Changing a minibinder against a plant RNase H domain

The target is an RNase H type-1 domain-containing protein from flowering plants (Mesangiospermae), possibly one domain of a longer chain: MSKKVILEYDGASKGNPGRSGAGGVLKSESGAEIARFREGLGHGTNNAAEYAALNRGMKTALDMGYDQIHVRGDSQLVHNQVQGHWKTRNENMSRYCSEAQQLGSQFKSFDMEHVPRGYNTAADSEANKAVNLPPGHVETEGGPYGYGGRY

The starting design is a minibinder of 82 residues: MSLADLFVRDPDSPEELFRVLKAIDVELDKGPDGGNFSADDLRQLIAWMSEQIEKFPDYADFLEGYRRDLRRALVAKEAADQ

A model of the two together, with the target as the first chain:
Amino acid sequence: MSKKVILEYDGASKGNPGRSGAGGVLKSESGAEIARFREGLGHGTNNAAEYAALNRGMKTALDMGYDQIHVRGDSQLVHNQVQGHWKTRNENMSRYCSEAQQLGSQFKSFDMEHVPRGYNTAADSEANKAVNLPPGHVETEGGPYGYGGRY
Amino acid sequence: MSLADLFVRDPDSPEELFRVLKAIDVELDKGPDGGNFSADDLRQLIAWMSEQIEKFPDYADFLEGYRRDLRRALVAKEAADQ
Repeated sequence: MSKKVILEYDGASKGNPGRSGAGGVLKSESGAEIARFREGLGHGTNNAAEYAALNRGMKTALDMGYDQIHVRGDSQLVHNQVQGHWKTRNENMSRYCSEAQQLGSQFKSFDMEHVPRGYNTAADSEANKAVNLPPGHVETEGGPYGYGGRY
Repeated sequence: MSLADLFVRDPDSPEELFRVLKAIDVELDKGPDGGNFSADDLRQLIAWMSEQIEKFPDYADFLEGYRRDLRRALVAKEAADQ
């Protein structure tokens, strides 16, 4: 049975580069929240944090058994690089972008939408919380079978 | 597209910035010495890129990749002009 999810993702940093975090929300097609996640990244750039949030969100969706995804984010750079419209010319960004494209290819249906900043507030909130997490620490709330983590 | 056409309007948005970057990409993709850009063109583009890095701080790490590639092209262009 095909399952579709909407991912809203965002990265945050205190300075650029600076202390950074990744966050996002998974929603049903009706807009009901399924899960949210946050990951501490340590020191990095805002763009690296945006990519980390996208990739963590897609991994989380795949782990929950979704095979169709609609992605929303407010990074015009990430949107256009993943879609192949803009070059990366940065080795770290190339690796993040290639990872995003590889993850996206694992879905039977994958599409992205760039949204204005005011339409991404839940993901922004999770990313800002994540700035205070230790590097590599991931927290996930919700999921197909409830909170508290296994899936 | 000439260098003058690239700078007709200073970019005020990411879309305008990326229009210029796509034109730079065309020349950089022609070869390691920057295609039709002269050494003077490359020096001007490196200086311009440094300005864009300050103007668009959210894009700084991305734009530094362009500046690095332009610097490499300048080195190659100067070696070829020997």

The site centres on a target loop running from H85 to N90, which displays the aromatic W86 and the positively charged K87 and R89. Target helices contribute N47, Q76, L77, Q81 and M93, and other loops add N16 and T45. The binder meets this surface with helix 2, helix 4 and the loop leading into helix 4.

All structures and binding outcomes here are computer predictions, not measurements. Each variant changes a pair of binder residues in the parent, meaning the best design so far, and is compared with that parent.

The first variant combines E15D and P57E. E15, on helix 2, hydrogen-bonds to target Q76, and the backbone of loop residue P57 hydrogen-bonds to target N16. Introduced into the binder, these changes give a predicted affinity that is badly compromised. No reliable pose emerges. Aspartate may be too short to reach Q76, and losing proline may loosen the loop. The starting design remains the parent.

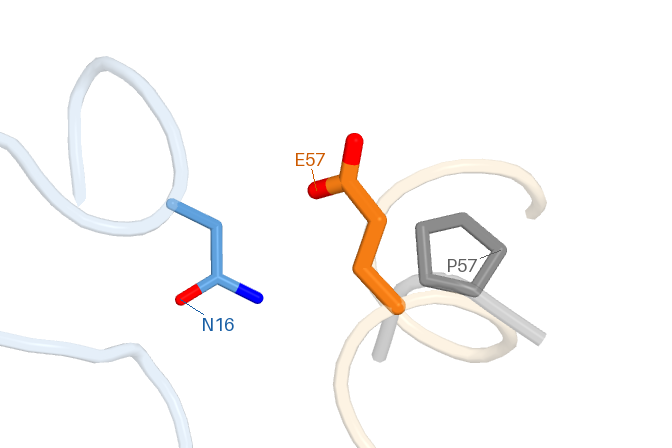
P57E is shown near target N16, with the old side chain gray, the new one orange and the target's residues blue. Dashes in these pictures mark polar contacts in a single prediction; a bond that most other predictions lack is treated as absent in the text.

Next come Y59F and D61N. Y59, in the loop, rests against target L77. D61, on helix 4, hydrogen-bonds to target T45 and N47, packs against T45 and bonds through its backbone to N90. Think of this pair as a large downgrade to predicted binding. The complex cannot be modelled with confidence. Both changes preserve shape, so the lost hydroxyl or lost negative charge may matter, though their effects cannot be separated.

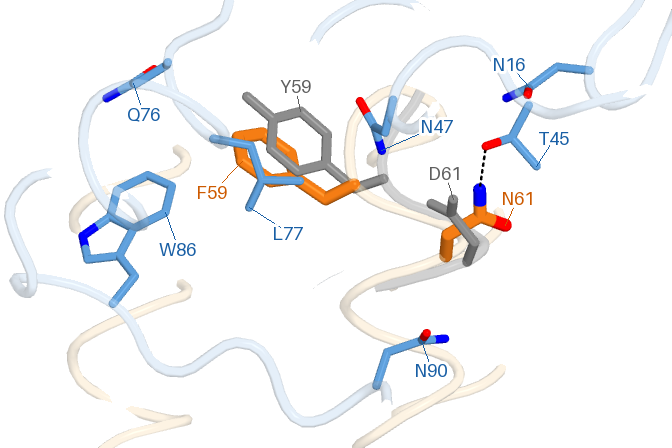
D61N and Y59F are shown with target N16, T45, N47, Q76, L77, W86 and N90.

The following variant carries F18S and G65K. F18, on helix 2, packs against target L77 and W86, while G65, on helix 4, only grazes target R89. Here is what they do to the binder: they lower its predicted affinity. The binder adopts a different pose, with S18 hydrogen-bonding to target H137 and the P135 backbone, and K65 forming a salt bridge with target E139. Removing a hydrophobic contact and placing a positive charge near R89 could each disfavor the original pose.

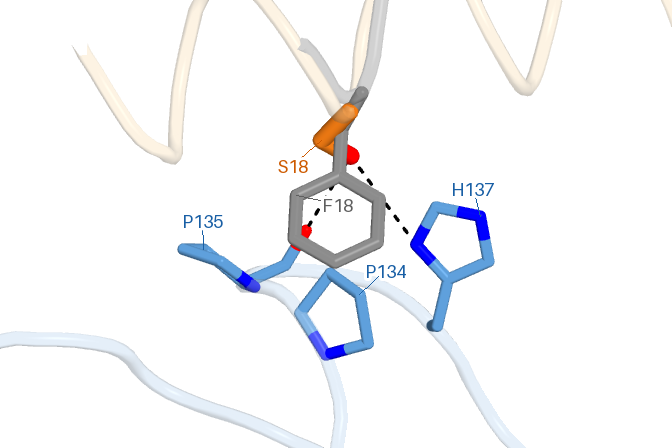
F18S is shown with target P134, P135 and H137, with the old binder laid onto the new pose.

Now take D29P with Y66H. D29, on helix 2, forms salt bridges with target K87 and R89, and Y66, on helix 4, lies against R89. The prediction is that they weaken binding sharply. No trustworthy pose is found. Proline removes the charge and tends to disrupt helices, while histidine offers the arginine a smaller ring, so either could be responsible.

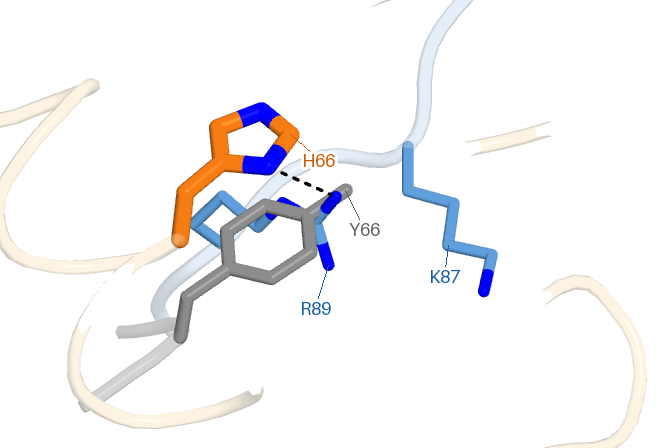
Y66H is shown with target K87 and R89.

F62W and G65E both alter helix 4. F62 packs against target L77, T88 and M93, and G65 sits at the edge of target R89. The effect on predicted binding is detrimental, and the placement of the binder becomes uncertain. Tryptophan may be too bulky for the space, or there may be little room for a side chain at 65.

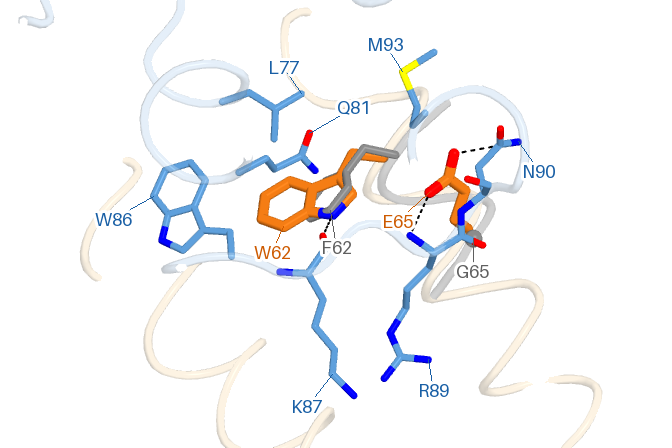
F62W and G65E are shown with target L77, Q81, W86, K87, R89, N90 and M93.

On helix 2, E15V is paired with K22M. E15 supplies the hydrogen bond to target Q76, and K22 just brushes target H85 and W86. The computed verdict is that they make the binder bind much worse, again without a dependable pose. Valine cannot make that side-chain hydrogen bond, and methionine removes a charge that may help stabilize the binder itself.

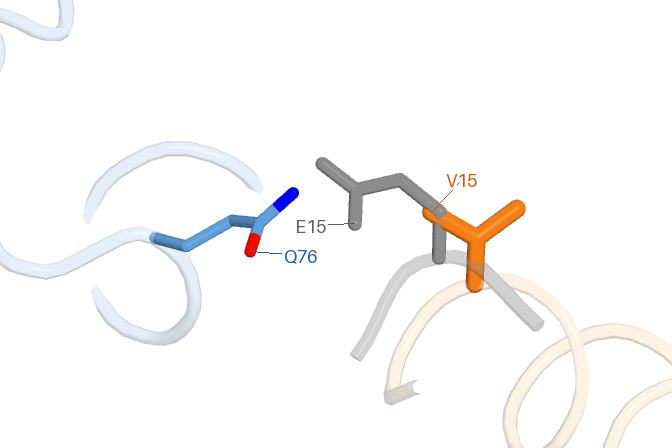
E15V is shown with target Q76.

P14V and D25E also lie on helix 2. P14 makes glancing contact with target Q76, while D25 packs against target K87 and forms a salt bridge with R89. Once introduced, they leave predicted affinity severely compromised. No convincing pose results. Glutamate keeps the charge but carries it farther out, which may spoil the fit, although P14V could also be to blame.

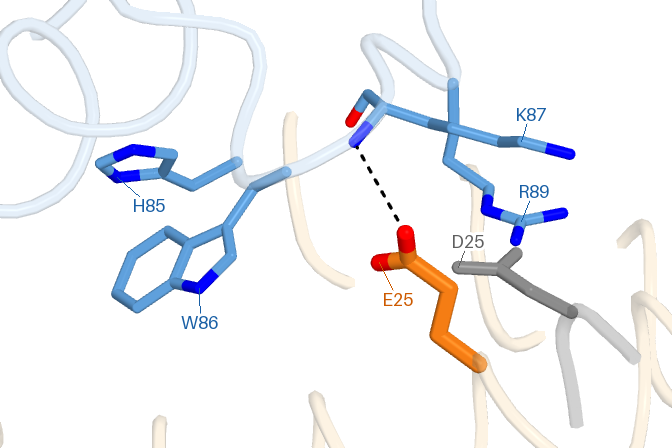
D25E is shown with target H85, W86, K87 and R89.

The next variant has F62M and D81L, both on helix 4. F62 lies against target L77, T88 and M93, whereas D81 has no steady contact with the target. Think of these as an upgrade to predicted binding. M62 packs against L77 and W86, and binder Y59 now reaches W86 too. Some contacts go: binder F18 leaves L77, and binder L28 and D29 lose their hold on R89. Flexible methionine may let the binder settle around the tryptophan. L81 still makes no steady contact, but an indirect contribution cannot be excluded. This variant becomes the parent.

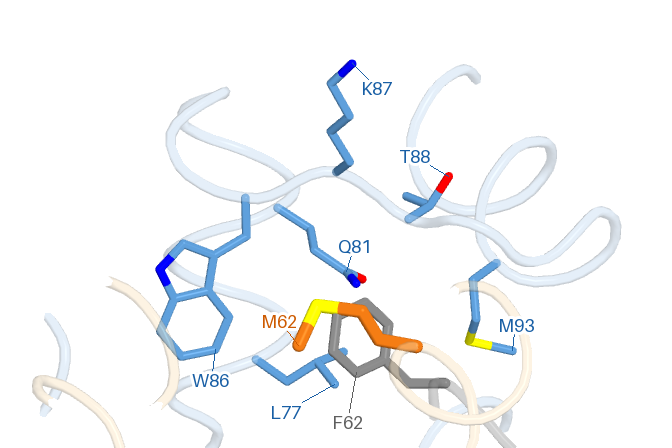
F62M is shown with target L77, Q81, W86, K87, T88 and M93.

P14E and F18L return to helix 2. In this parent, P14 packs against target Q76, and F18 against target H85 and W86. Here is their effect on the binder: they raise its predicted affinity. E14 hardly meets Q76, L18 keeps the W86 contact, and binder D61 gains packing against target N47. The contacts do not clearly explain the gain, though a smaller hydrophobic side chain may sit more comfortably beside W86. Both changes pass into the new parent.

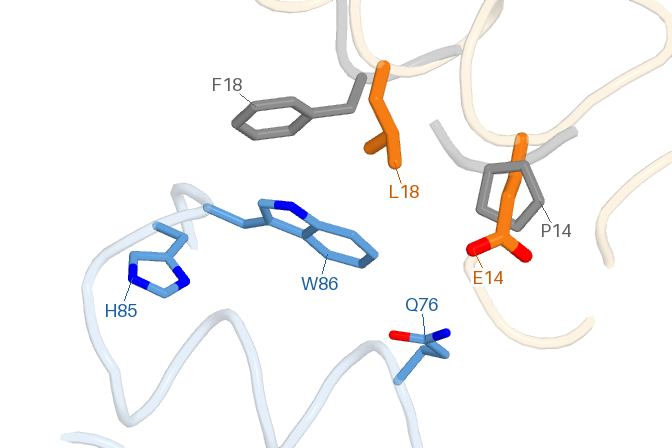
F18L and P14E are shown with target Q76, H85 and W86.

Next are L28W on helix 2 and G65Q on helix 4, where both old residues only skim target R89. The expectation is that they greatly weaken binding. The variant has no reliable pose. Added bulk on both sides may crowd the arginine. Lysine, glutamate and glutamine at 65 have all appeared in poorer variants, which hints at a limit on space rather than charge, but each came with another change.

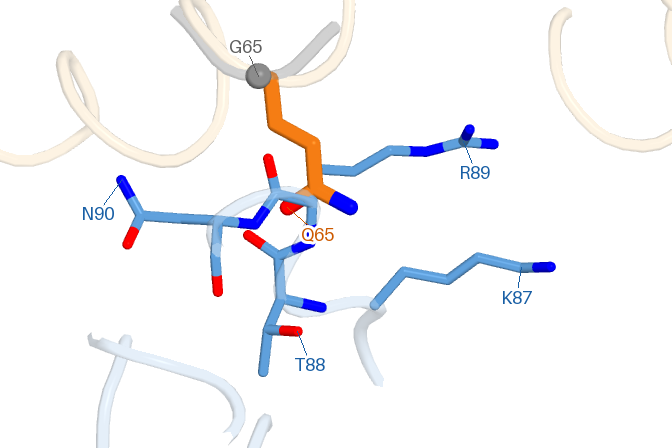
G65Q is shown with target K87, T88, R89 and N90, with the variant laid onto the parent's pose.

M62E and Y66F sit on helix 4, where M62 now packs against target W86 and Y66 against target R89. Their effect on predicted binding is strongly detrimental. E62 packs against target L77 and R89 and hydrogen-bonds to Q81 and the R89 backbone, while F66 stays against R89. Elsewhere, binder K22 gains contact with W86, D29 with R89 and P57 with target N16. However, neither position 62 nor binder Y59 packs against W86 any longer, and binder D61 lets go of target N47. The new bonds probably fail to repay those losses and the cost of burying a charge.

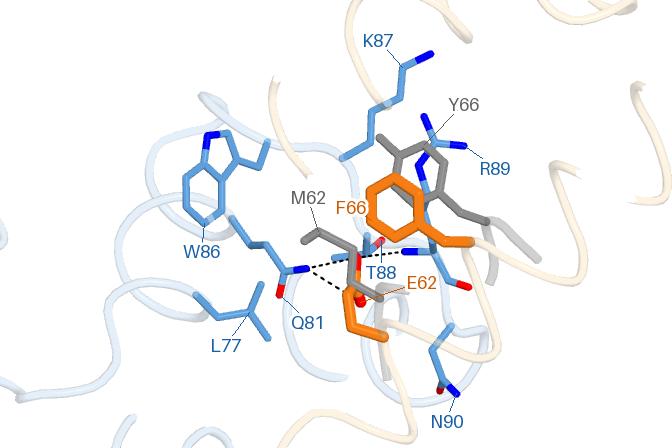
M62E and Y66F are shown with target L77, Q81, W86, K87, T88, R89 and N90.

In the loop, D58E accompanies Y59T. D58 has a backbone hydrogen bond to target N47 and a salt bridge with target R117, and Y59 packs against target L77 and W86. By prediction, the pair makes the binder bind far worse. No pose is dependable. Threonine is probably too small to cover the patch that tyrosine does, and the longer acid may also disturb the loop.

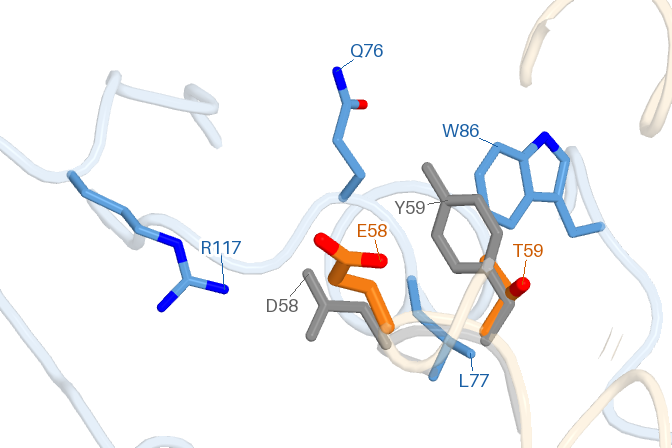
D58E and Y59T are shown with target Q76, L77, W86 and R117, with the variant laid onto the parent's pose.

L28F is then tried with Y66F. L28 lightly touches target R89, and Y66 packs against it. Introduced together, they give a predicted affinity that is heavily compromised. The binder cannot be placed with confidence. A ring at 28 may crowd the arginine, or the tyrosine hydroxyl may have a role that the contacts do not reveal.

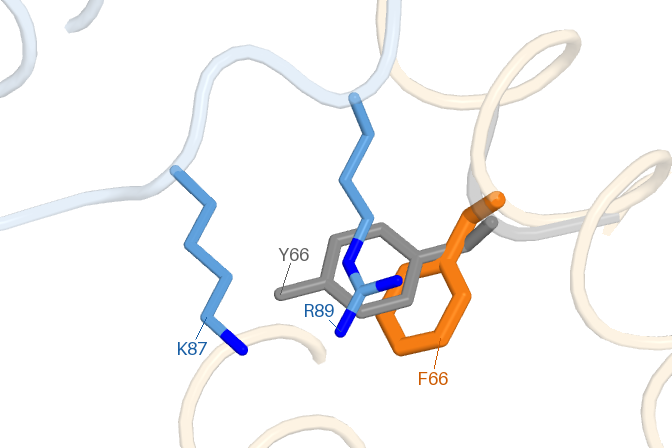
Y66F is shown with target K87 and R89.

Another variant joins D25L to Y66F. D25 rests against target K87 and pairs its charge with R89, the residue that Y66 lies against. Think of this as a major downgrade to predicted binding, with no credible pose. Leucine cannot form the salt bridge. Y66F is also suspect, since every variant containing it fares poorly, but it is never tested alone.

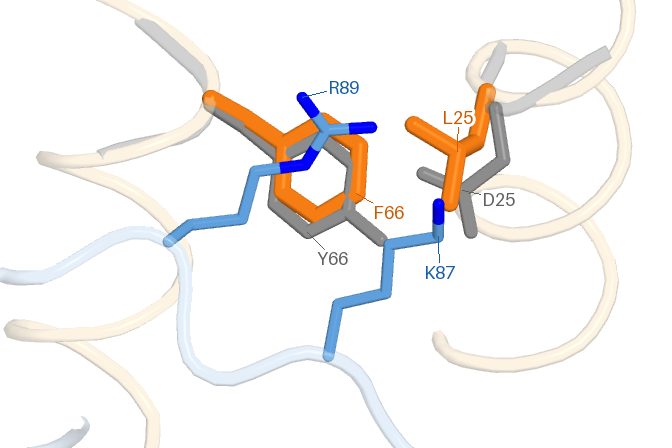
D25L and Y66F are shown with target K87 and R89, with the variant laid onto the parent's pose.

Now consider L18M with D61E. L18 packs against target W86, while D61 hydrogen-bonds to target T45 and N47 and packs against N47. Here is what these changes do: they raise predicted affinity. M18 stays on W86. E61 keeps the hydrogen bonds and now packs against T45 and target M93 instead of N47. The longer acid plausibly adds nonpolar contact while preserving its polar partners, though M18 may share the credit. This variant becomes the parent.

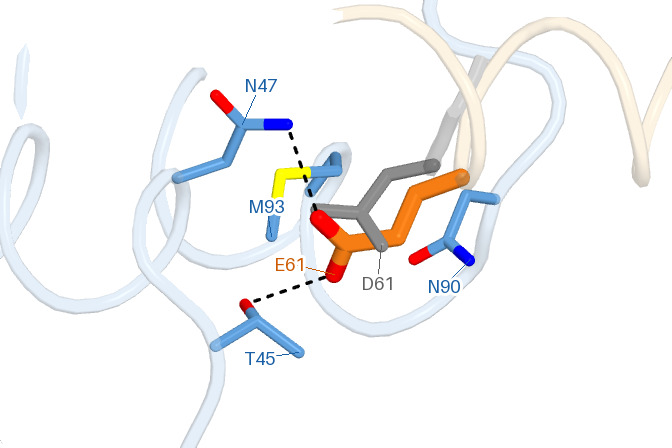
D61E is shown with target T45, N47, N90 and M93.

M18F and D25I both fall on helix 2. M18 lies against target W86, and D25 contacts target K87 and forms the salt bridge with R89. The forecast is that they weaken binding drastically. No reliable pose is found. Phenylalanine at 18 was compatible with this site in earlier parents, so losing the aspartate is the likelier cause. The parent is kept.

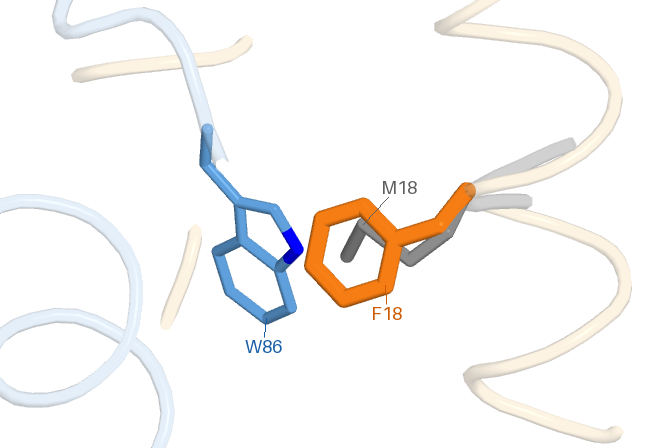
M18F is shown with target W86, with the variant laid onto the parent's pose.

The best design overall is therefore the variant that introduced L18M and D61E. It differs from the start by P14E, F18M, D61E, F62M and D81L, has a confidently modelled interface, and is predicted to bind far better. Its sequence is: MSLADLFVRDPDSEEELMRVLKAIDVELDKGPDGGNFSADDLRQLIAWMSEQIEKFPDYAEMLEGYRRDLRRALVAKEAALQ

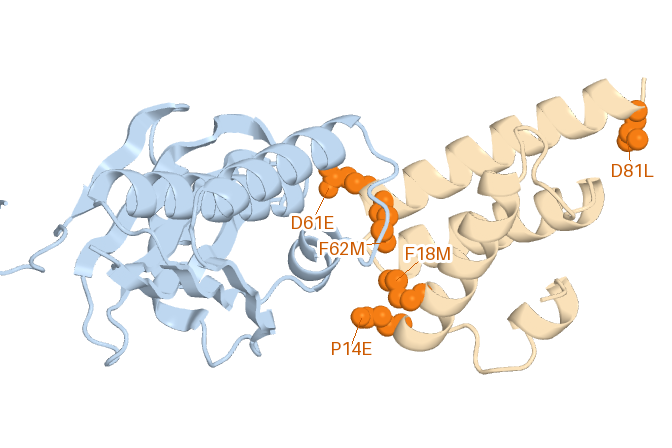
The whole final complex is shown with the target pale blue, the binder pale orange and the side chains that differ from the start as orange spheres.

For this target, the predictions favor hydrophobic packing around W86, supplied by flexible methionines at binder positions 18 and 62 and by tyrosine at 59, which also covers target L77. They favor acids facing the target's positive loop: binder D25 and D69 pair with R89, and D29 with K87. Binder Y66 lies against R89, and R68 hydrogen-bonds to its backbone. At target T45 and N47, they favor glutamate at binder position 61, long enough to pack against target M93, with the backbone of binder D58 also bonding to N47.

The changes to avoid are less certain, because all were made in pairs. The predictions disfavor replacing binder D25, even with glutamate, and replacing E15, Y59 or Y66. They also argue against serine at 18, a charge or tryptophan at 62, proline at 29, an uncharged amide at 61, and added bulk at 28 or 65 beside the target's R89.